Interviewer: A phenylalanine near the end of the target, a phage tail assembly protein from Pseudomonadota, lies against several nanobody side chains.

The target is: MKEKQTTDGADLATNQPITLDVPIVRGTTQITEVTINKPNSGALRGTRLQALIETDVDSLIRVLPRITTPNLTAAEVANLDPADLYQLSQAVAIFFLPNSVRSDFLNS

The starting nanobody is: QVQLVESGGGLVQAGGSLRLSCAASGSIVFFLFMGWYRQAPGKQRELVAAILAAGMKYYGDFVKGRFTISRGNAKNTVYLQMNSLSVEDTAVYYCAAVVVDDDDRITLYWGQGTQVTVSS

What surrounds that ring?

Designer: Numbering each chain sequentially, it is target Phe105, met by binder Phe33, Ala50 and Tyr58. The hydrophobic site continues across target Leu97, Phe96 and Ile53. All structures and outcomes here are computed, with no experiment behind them.

Interviewer: What does mutating binder Asp104 to Ser do?

Designer: Predicted binding is unchanged, so the start remains the baseline. Neither residue at this CDR3 position keeps in contact with the target.

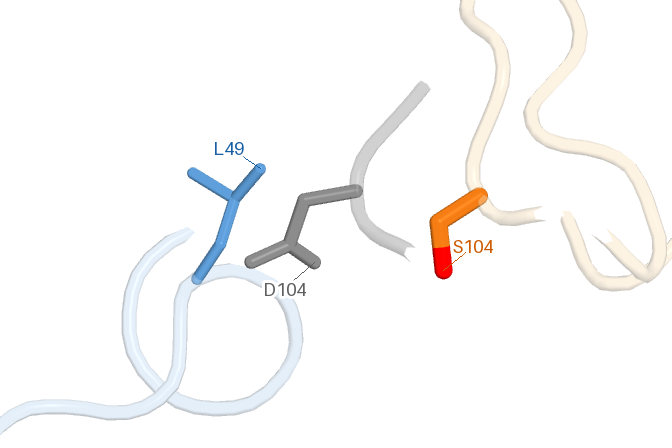
Binder Asp104 to Ser near target Leu49, with the old side chain gray, the new orange and the target blue. Here and below, any dashes link polar atoms that lie close in one sampled model; only those that persist from model to model count as bonds in the text.

Interviewer: And Ala53 to Ser with Ala54 to Leu, in CDR2?

Designer: They tie with the baseline by the score and are dropped. Binder position 53 still only grazes target Ile53. Leu54 trades a backbone hydrogen bond to target Tyr86 for packing against Tyr86 and Gln90, perhaps an even exchange.

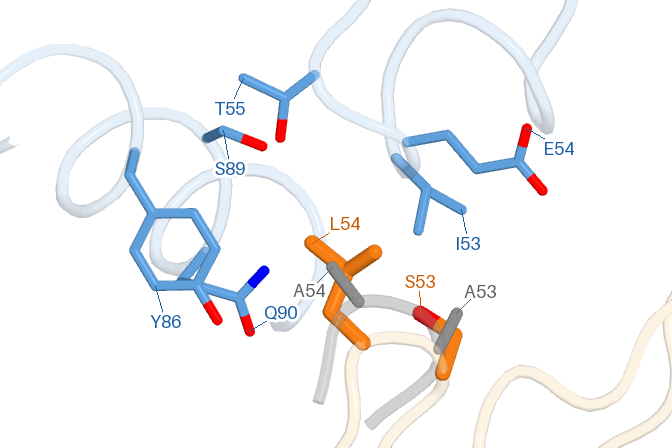
Ala53 to Ser and Ala54 to Leu, with target Ile53, Tyr86 and Gln90.

Interviewer: Leu52 to Tyr in CDR2, with Ile106 to Phe in CDR3?

Designer: The pair is predicted to impair binding, and yields no reliable pose. Binder Ile106 rests against target Phe96 and Pro98 in the baseline. Larger rings may crowd the interface, but neither can be blamed alone.

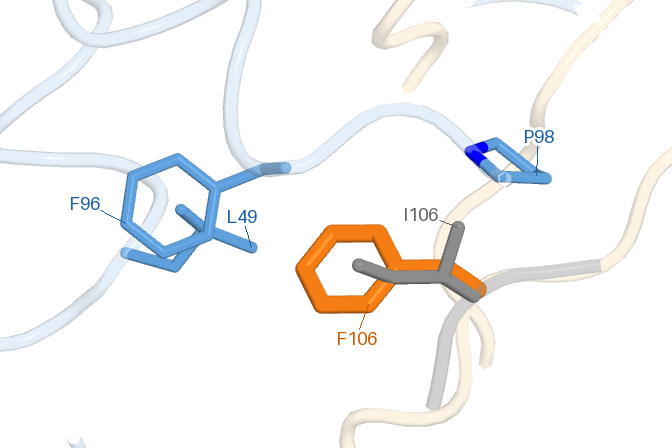
Ile106 to Phe, overlaid on the earlier pose, with target Leu49, Phe96 and Pro98.

Interviewer: What about Phe33 to Leu in CDR1, with binder Asp104 to Glu?

Designer: This is superior by the score and becomes the baseline. Leu33 keeps target Leu97 and Phe105, the pose shifts, and binder Tyr37 takes over target Val101. Glu104 has no stable contact here. The smaller leucine may let the binder settle, though the trial doesn't isolate it.

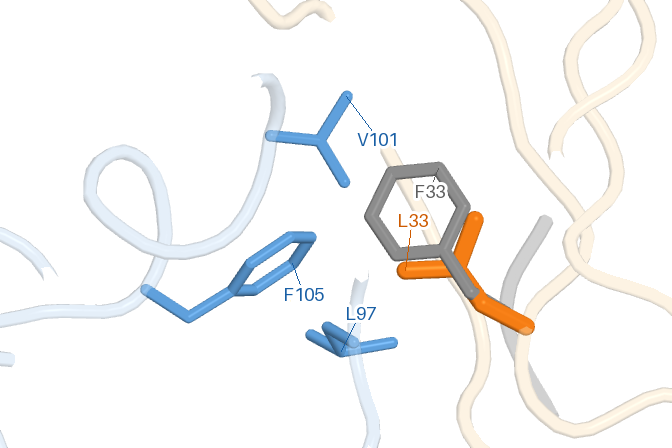
Phe33 to Leu, with target Leu97, Val101 and Phe105.

Interviewer: Phe30 to Val, in CDR1?

Designer: It is predicted to improve binding and is carried forward. The ring touches target Leu49, Gln50 and Ile53, whereas valine meets Gln50 and Glu54. A compact side chain seems to fit this helix better.

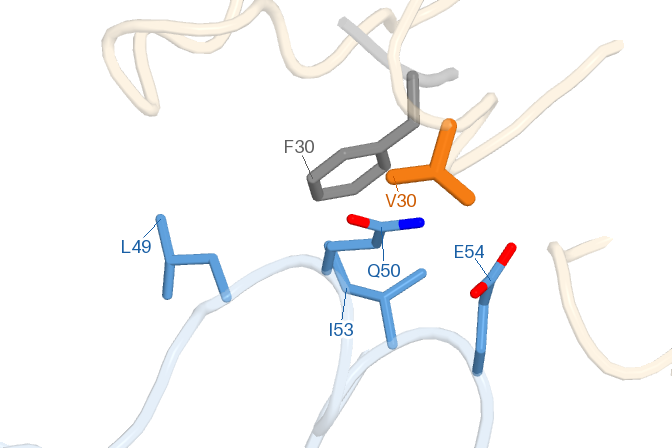
Phe30 to Val, with target Leu49, Gln50, Ile53 and Glu54.

Interviewer: Leu32 to Ile in CDR1, with Glu104 to Asp?

Designer: The variant is about as likely to bind, by the model, so the baseline stays. Ile32 loses target Ala93 but retains Ile53, Phe96 and Leu97, which may suffice. The binder's shorter Asp104 lets go of target Leu49.

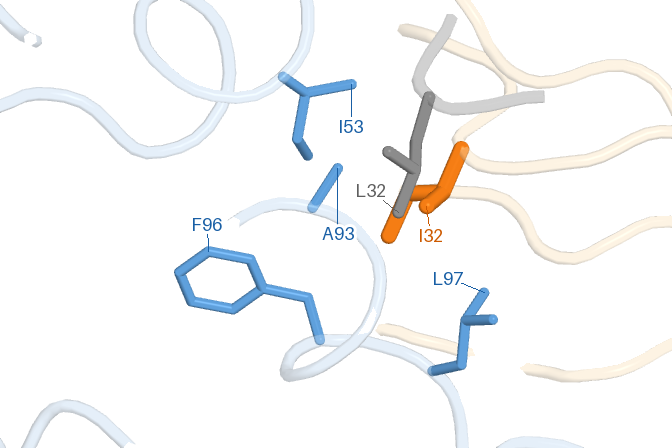
Leu32 to Ile, with target Ile53, Ala93, Phe96 and Leu97.

Interviewer: How about Ile28 to Gly in CDR1, plus Met56 to Leu, Tyr58 to Arg and Tyr59 to His in CDR2?

Designer: That design is more likely to bind, by the model, and is the new baseline. Gly28 gains a backbone hydrogen bond to target Gln50, and position 56 moves its own from target Tyr86 to Gln90. Arg58 keeps target Phe105, reaches Ser108 and bonds to the target's Asp104 backbone. His59 makes no lasting contact. The added bonds may help, but no single mutation earns the credit.

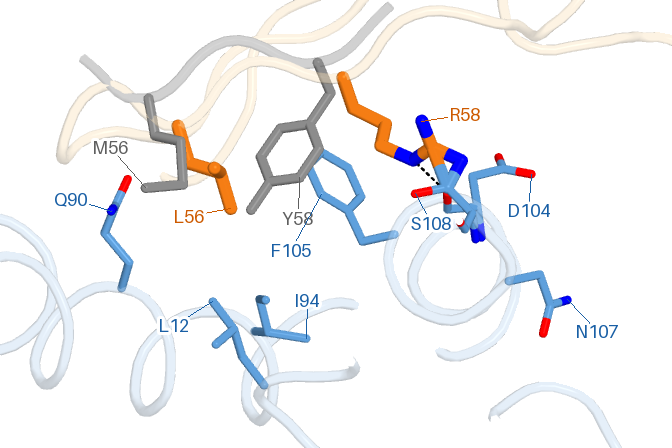
Tyr58 to Arg and Met56 to Leu, with target Gln90, Asp104, Phe105 and Ser108.

Interviewer: Leu33 to Met, Ala53 to Gly, Ala54 to Gly and Lys57 to Ile?

Designer: They leave predicted binding level and aren't kept. Methionine, also hydrophobic, covers target Leu97 and Phe105 as leucine does. Gly54 loses the bond to target Tyr86, while Gly53 and Ile57 hold no contact.

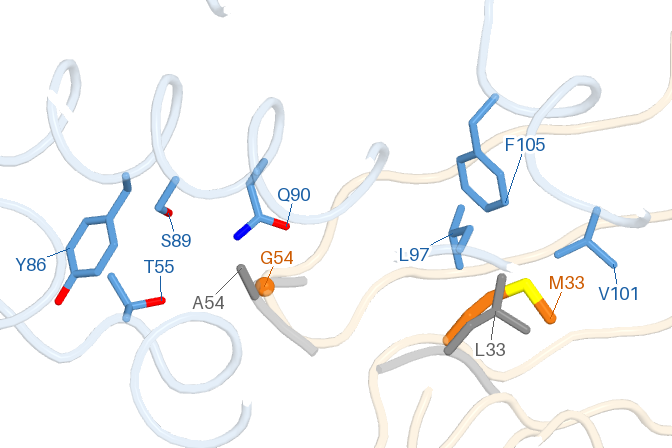
Leu33 to Met and Ala54 to Gly, with target Tyr86, Gln90, Leu97 and Phe105.

Interviewer: Val100 to Lys, in CDR3?

Designer: It is far inferior by the score. Valine sits against target Leu49, Gln50 and Ile53, with a backbone hydrogen bond to Gln50. Lysine loses Ile53 and that bond, and binder Gly28 and Val30 lose contacts too. A long, charged chain probably suits this largely hydrophobic patch poorly.

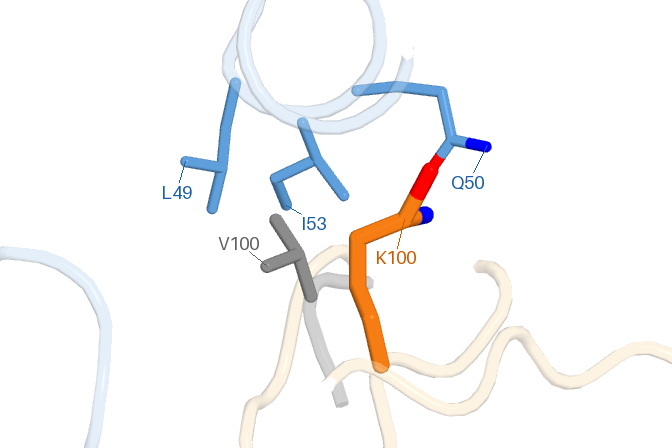
Val100 to Lys, with target Leu49, Gln50 and Ile53.

Interviewer: Leu56 to Asn, Arg58 to Thr, Val100 to Ile and Asp101 to His?

Designer: Together they are predicted to impair binding. Ile100 preserves valine's contacts, and Asn56 adds a hydrogen bond to target Gln90. However, Thr58 loses target Asp104 and Ser108, and binder positions 101 and 104 lose bonds to target Gln50. Those losses may outweigh the gain.

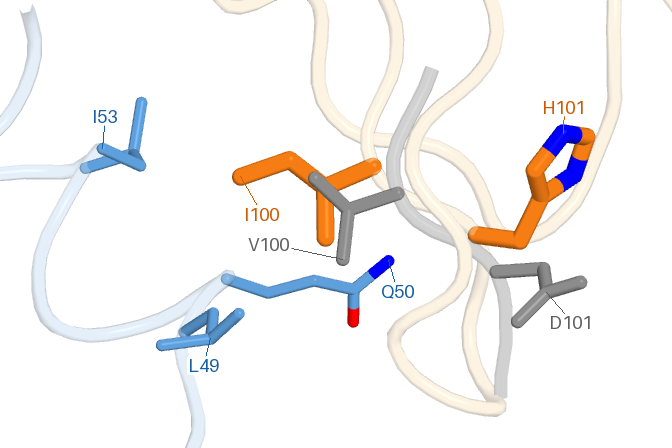
Val100 to Ile and Asp101 to His, with target Leu49, Gln50 and Ile53.

Interviewer: What happens with Val29 to Ala in CDR1 and Glu104 to Ile?

Designer: It's a tie by the score, and the baseline stands. Val29 only brushes the target, but Glu104 lies against target Arg48 and Leu49 and bonds to the neighboring backbone. Isoleucine does none of that, so the contacts don't explain the tie.

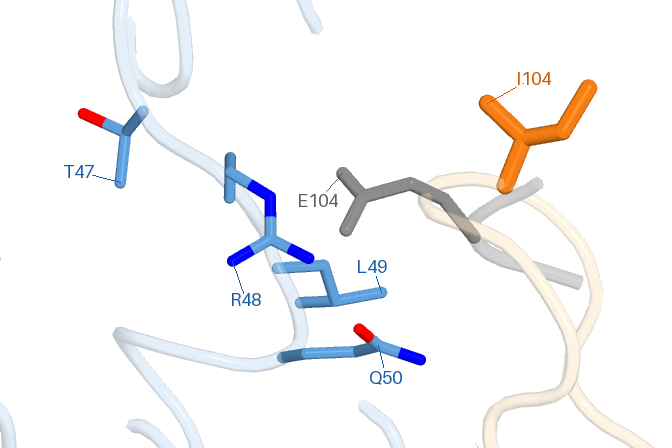
Glu104 to Ile, with target Arg48, Leu49 and Gln50.

Interviewer: Val30 to Tyr?

Designer: That variant is less likely to bind, by the model. Tyrosine keeps target Gln50 but loses Ile53 and Glu54, and binder Gly28 and Val100 lose their bonds to Gln50. As with phenylalanine, the ring appears too bulky.

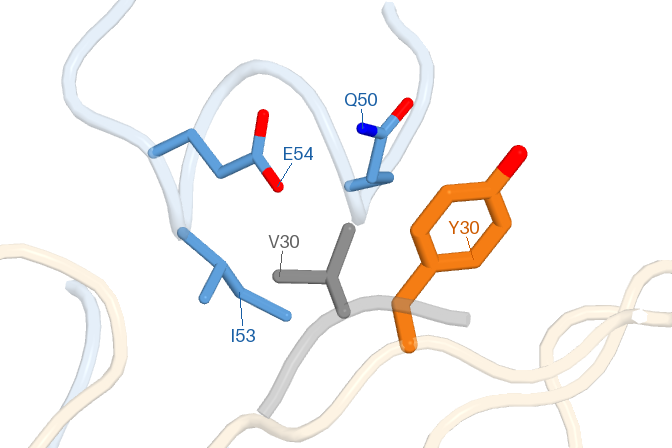
Val30 to Tyr, with target Gln50, Ile53 and Glu54.

Interviewer: Ala54 to Tyr, Val100 to Lys, Asp101 to Leu and Glu104 to Trp?

Designer: They are predicted to impair binding severely, leaving no dependable pose. In the baseline, the replaced CDR3 residues all hydrogen-bond to target Gln50. Lys100 is a likely contributor, given its effect alone.

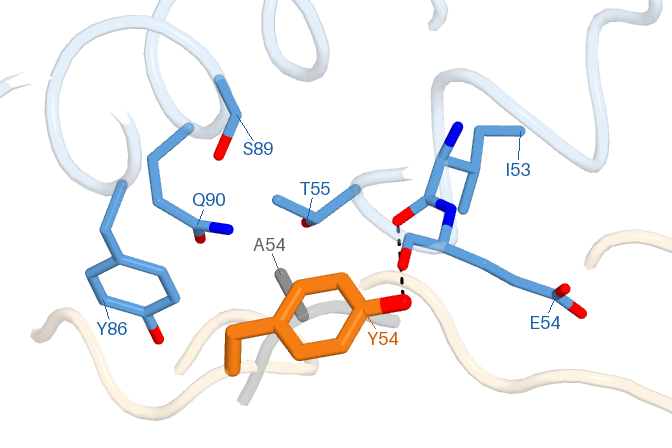
Ala54 to Tyr, with target Ile53, Tyr86 and Gln90.

Interviewer: And Val100 to Asp?

Designer: By the model, it is much less likely to bind. Aspartate merely skims target Gln50 and Ile53, and binder positions 28, 100 and 101 lose their backbone bonds to Gln50. Either charge seems unwelcome here.

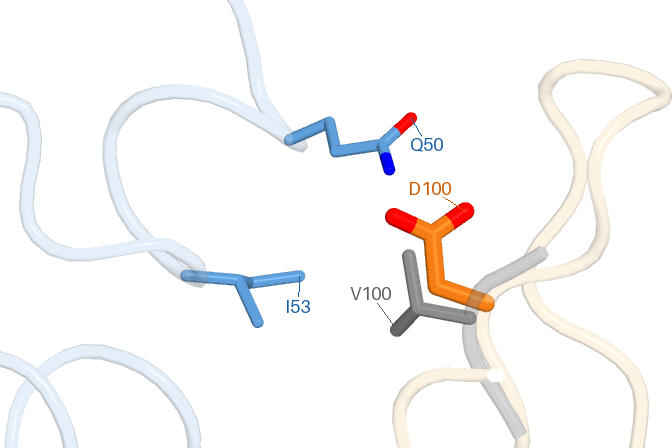
Val100 to Asp, with the old binder overlaid on the new pose, beside target Gln50 and Ile53.

Interviewer: Leu52 to Phe?

Designer: Predicted binding holds steady, so leucine stays. The ring adds target Ala93 and Ile94 to Leu97 and Phe105, while binder Leu108 loses target Val101. Broader contact need not mean a better fit.

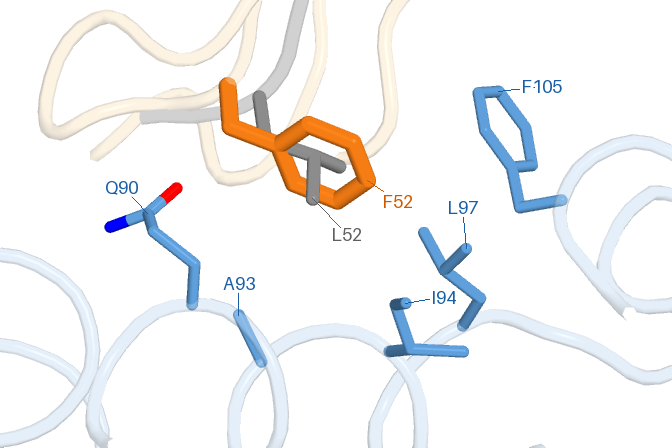
Leu52 to Phe, with target Ala93, Ile94, Leu97 and Phe105.

Interviewer: Val29 to Ala, Leu33 to Asn, Leu52 to Ile and Val100 to Asp?

Designer: The combination is far inferior by the score and cannot be placed with confidence. Asp100 is damaging alone, and polar Asn33 may be a poor partner for target Leu97 and Phe105.

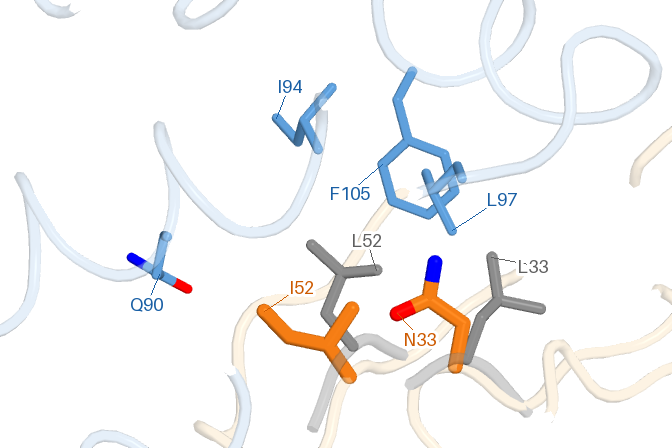
Leu52 to Ile and Leu33 to Asn, overlaid on the earlier pose, with target Ile94, Leu97 and Phe105.

Interviewer: Ala53 to Trp with Leu56 to Ile?

Designer: The pair is predicted to improve binding and becomes the baseline. Where alanine hardly reaches target Ile53, tryptophan lies against Ile53 and Glu54. Ile56 gives up the backbone bond to target Gln90 but packs against Thr7, Tyr86 and Gln90. Either mutation, or both, may help by covering more surface.

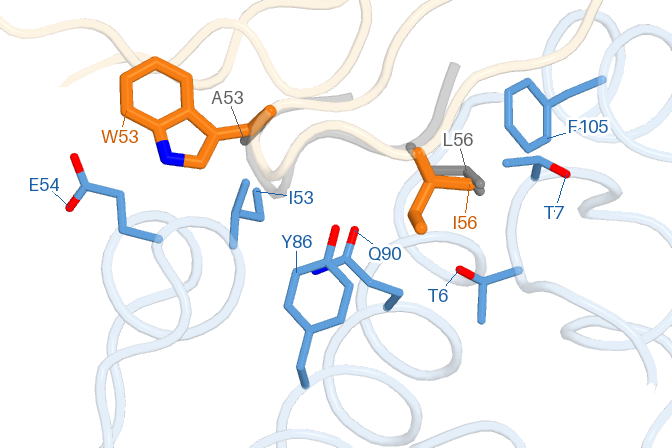
Ala53 to Trp and Leu56 to Ile, with target Thr7, Ile53, Glu54, Tyr86 and Gln90.

Interviewer: Which design is best overall?

Designer: That one, far superior to the start by the score, with a confidently predicted interface: QVQLVESGGGLVQAGGSLRLSCAASGSGVVFLLMGWYRQAPGKQRELVAAILWAGIKRHGDFVKGRFTISRGNAKNTVYLQMNSLSVEDTAVYYCAAVVVDDDERITLYWGQGTQVTVSS

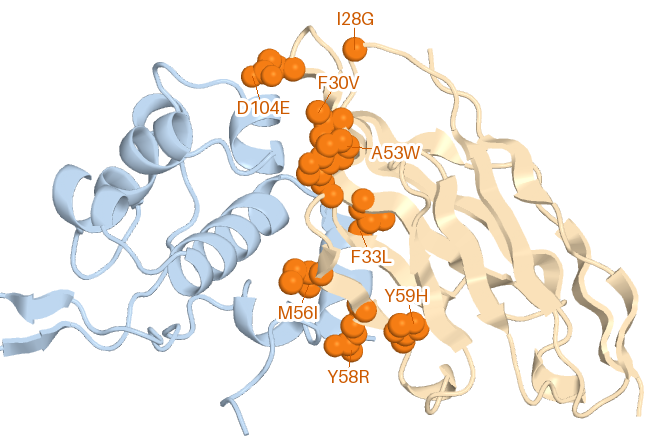
The final complex, with the target pale blue, the binder pale orange and side chains changed from the start as orange spheres.

Interviewer: So what does this target want from a binder?

Designer: The predictions favor hydrophobic side chains at binder positions 32, 33, 52, 98 and 106, covering the target's Phe96, Leu97 and Phe105 surface. Against target Gln50 and Ile53, they favor compact, nonpolar Val30 and Val100, with backbone hydrogen bonds to Gln50 from binder Gly28, Val100 and Asp101.

In CDR2, they favor broad Trp53, branched Ile56 and long, hydrogen-bonding Arg58, though each arrives alongside other mutations. Binder Glu104 forms a salt bridge with target Arg48, yet its position seems tolerant. Avoid aromatic rings at binder position 30 and, above all, a charge at position 100.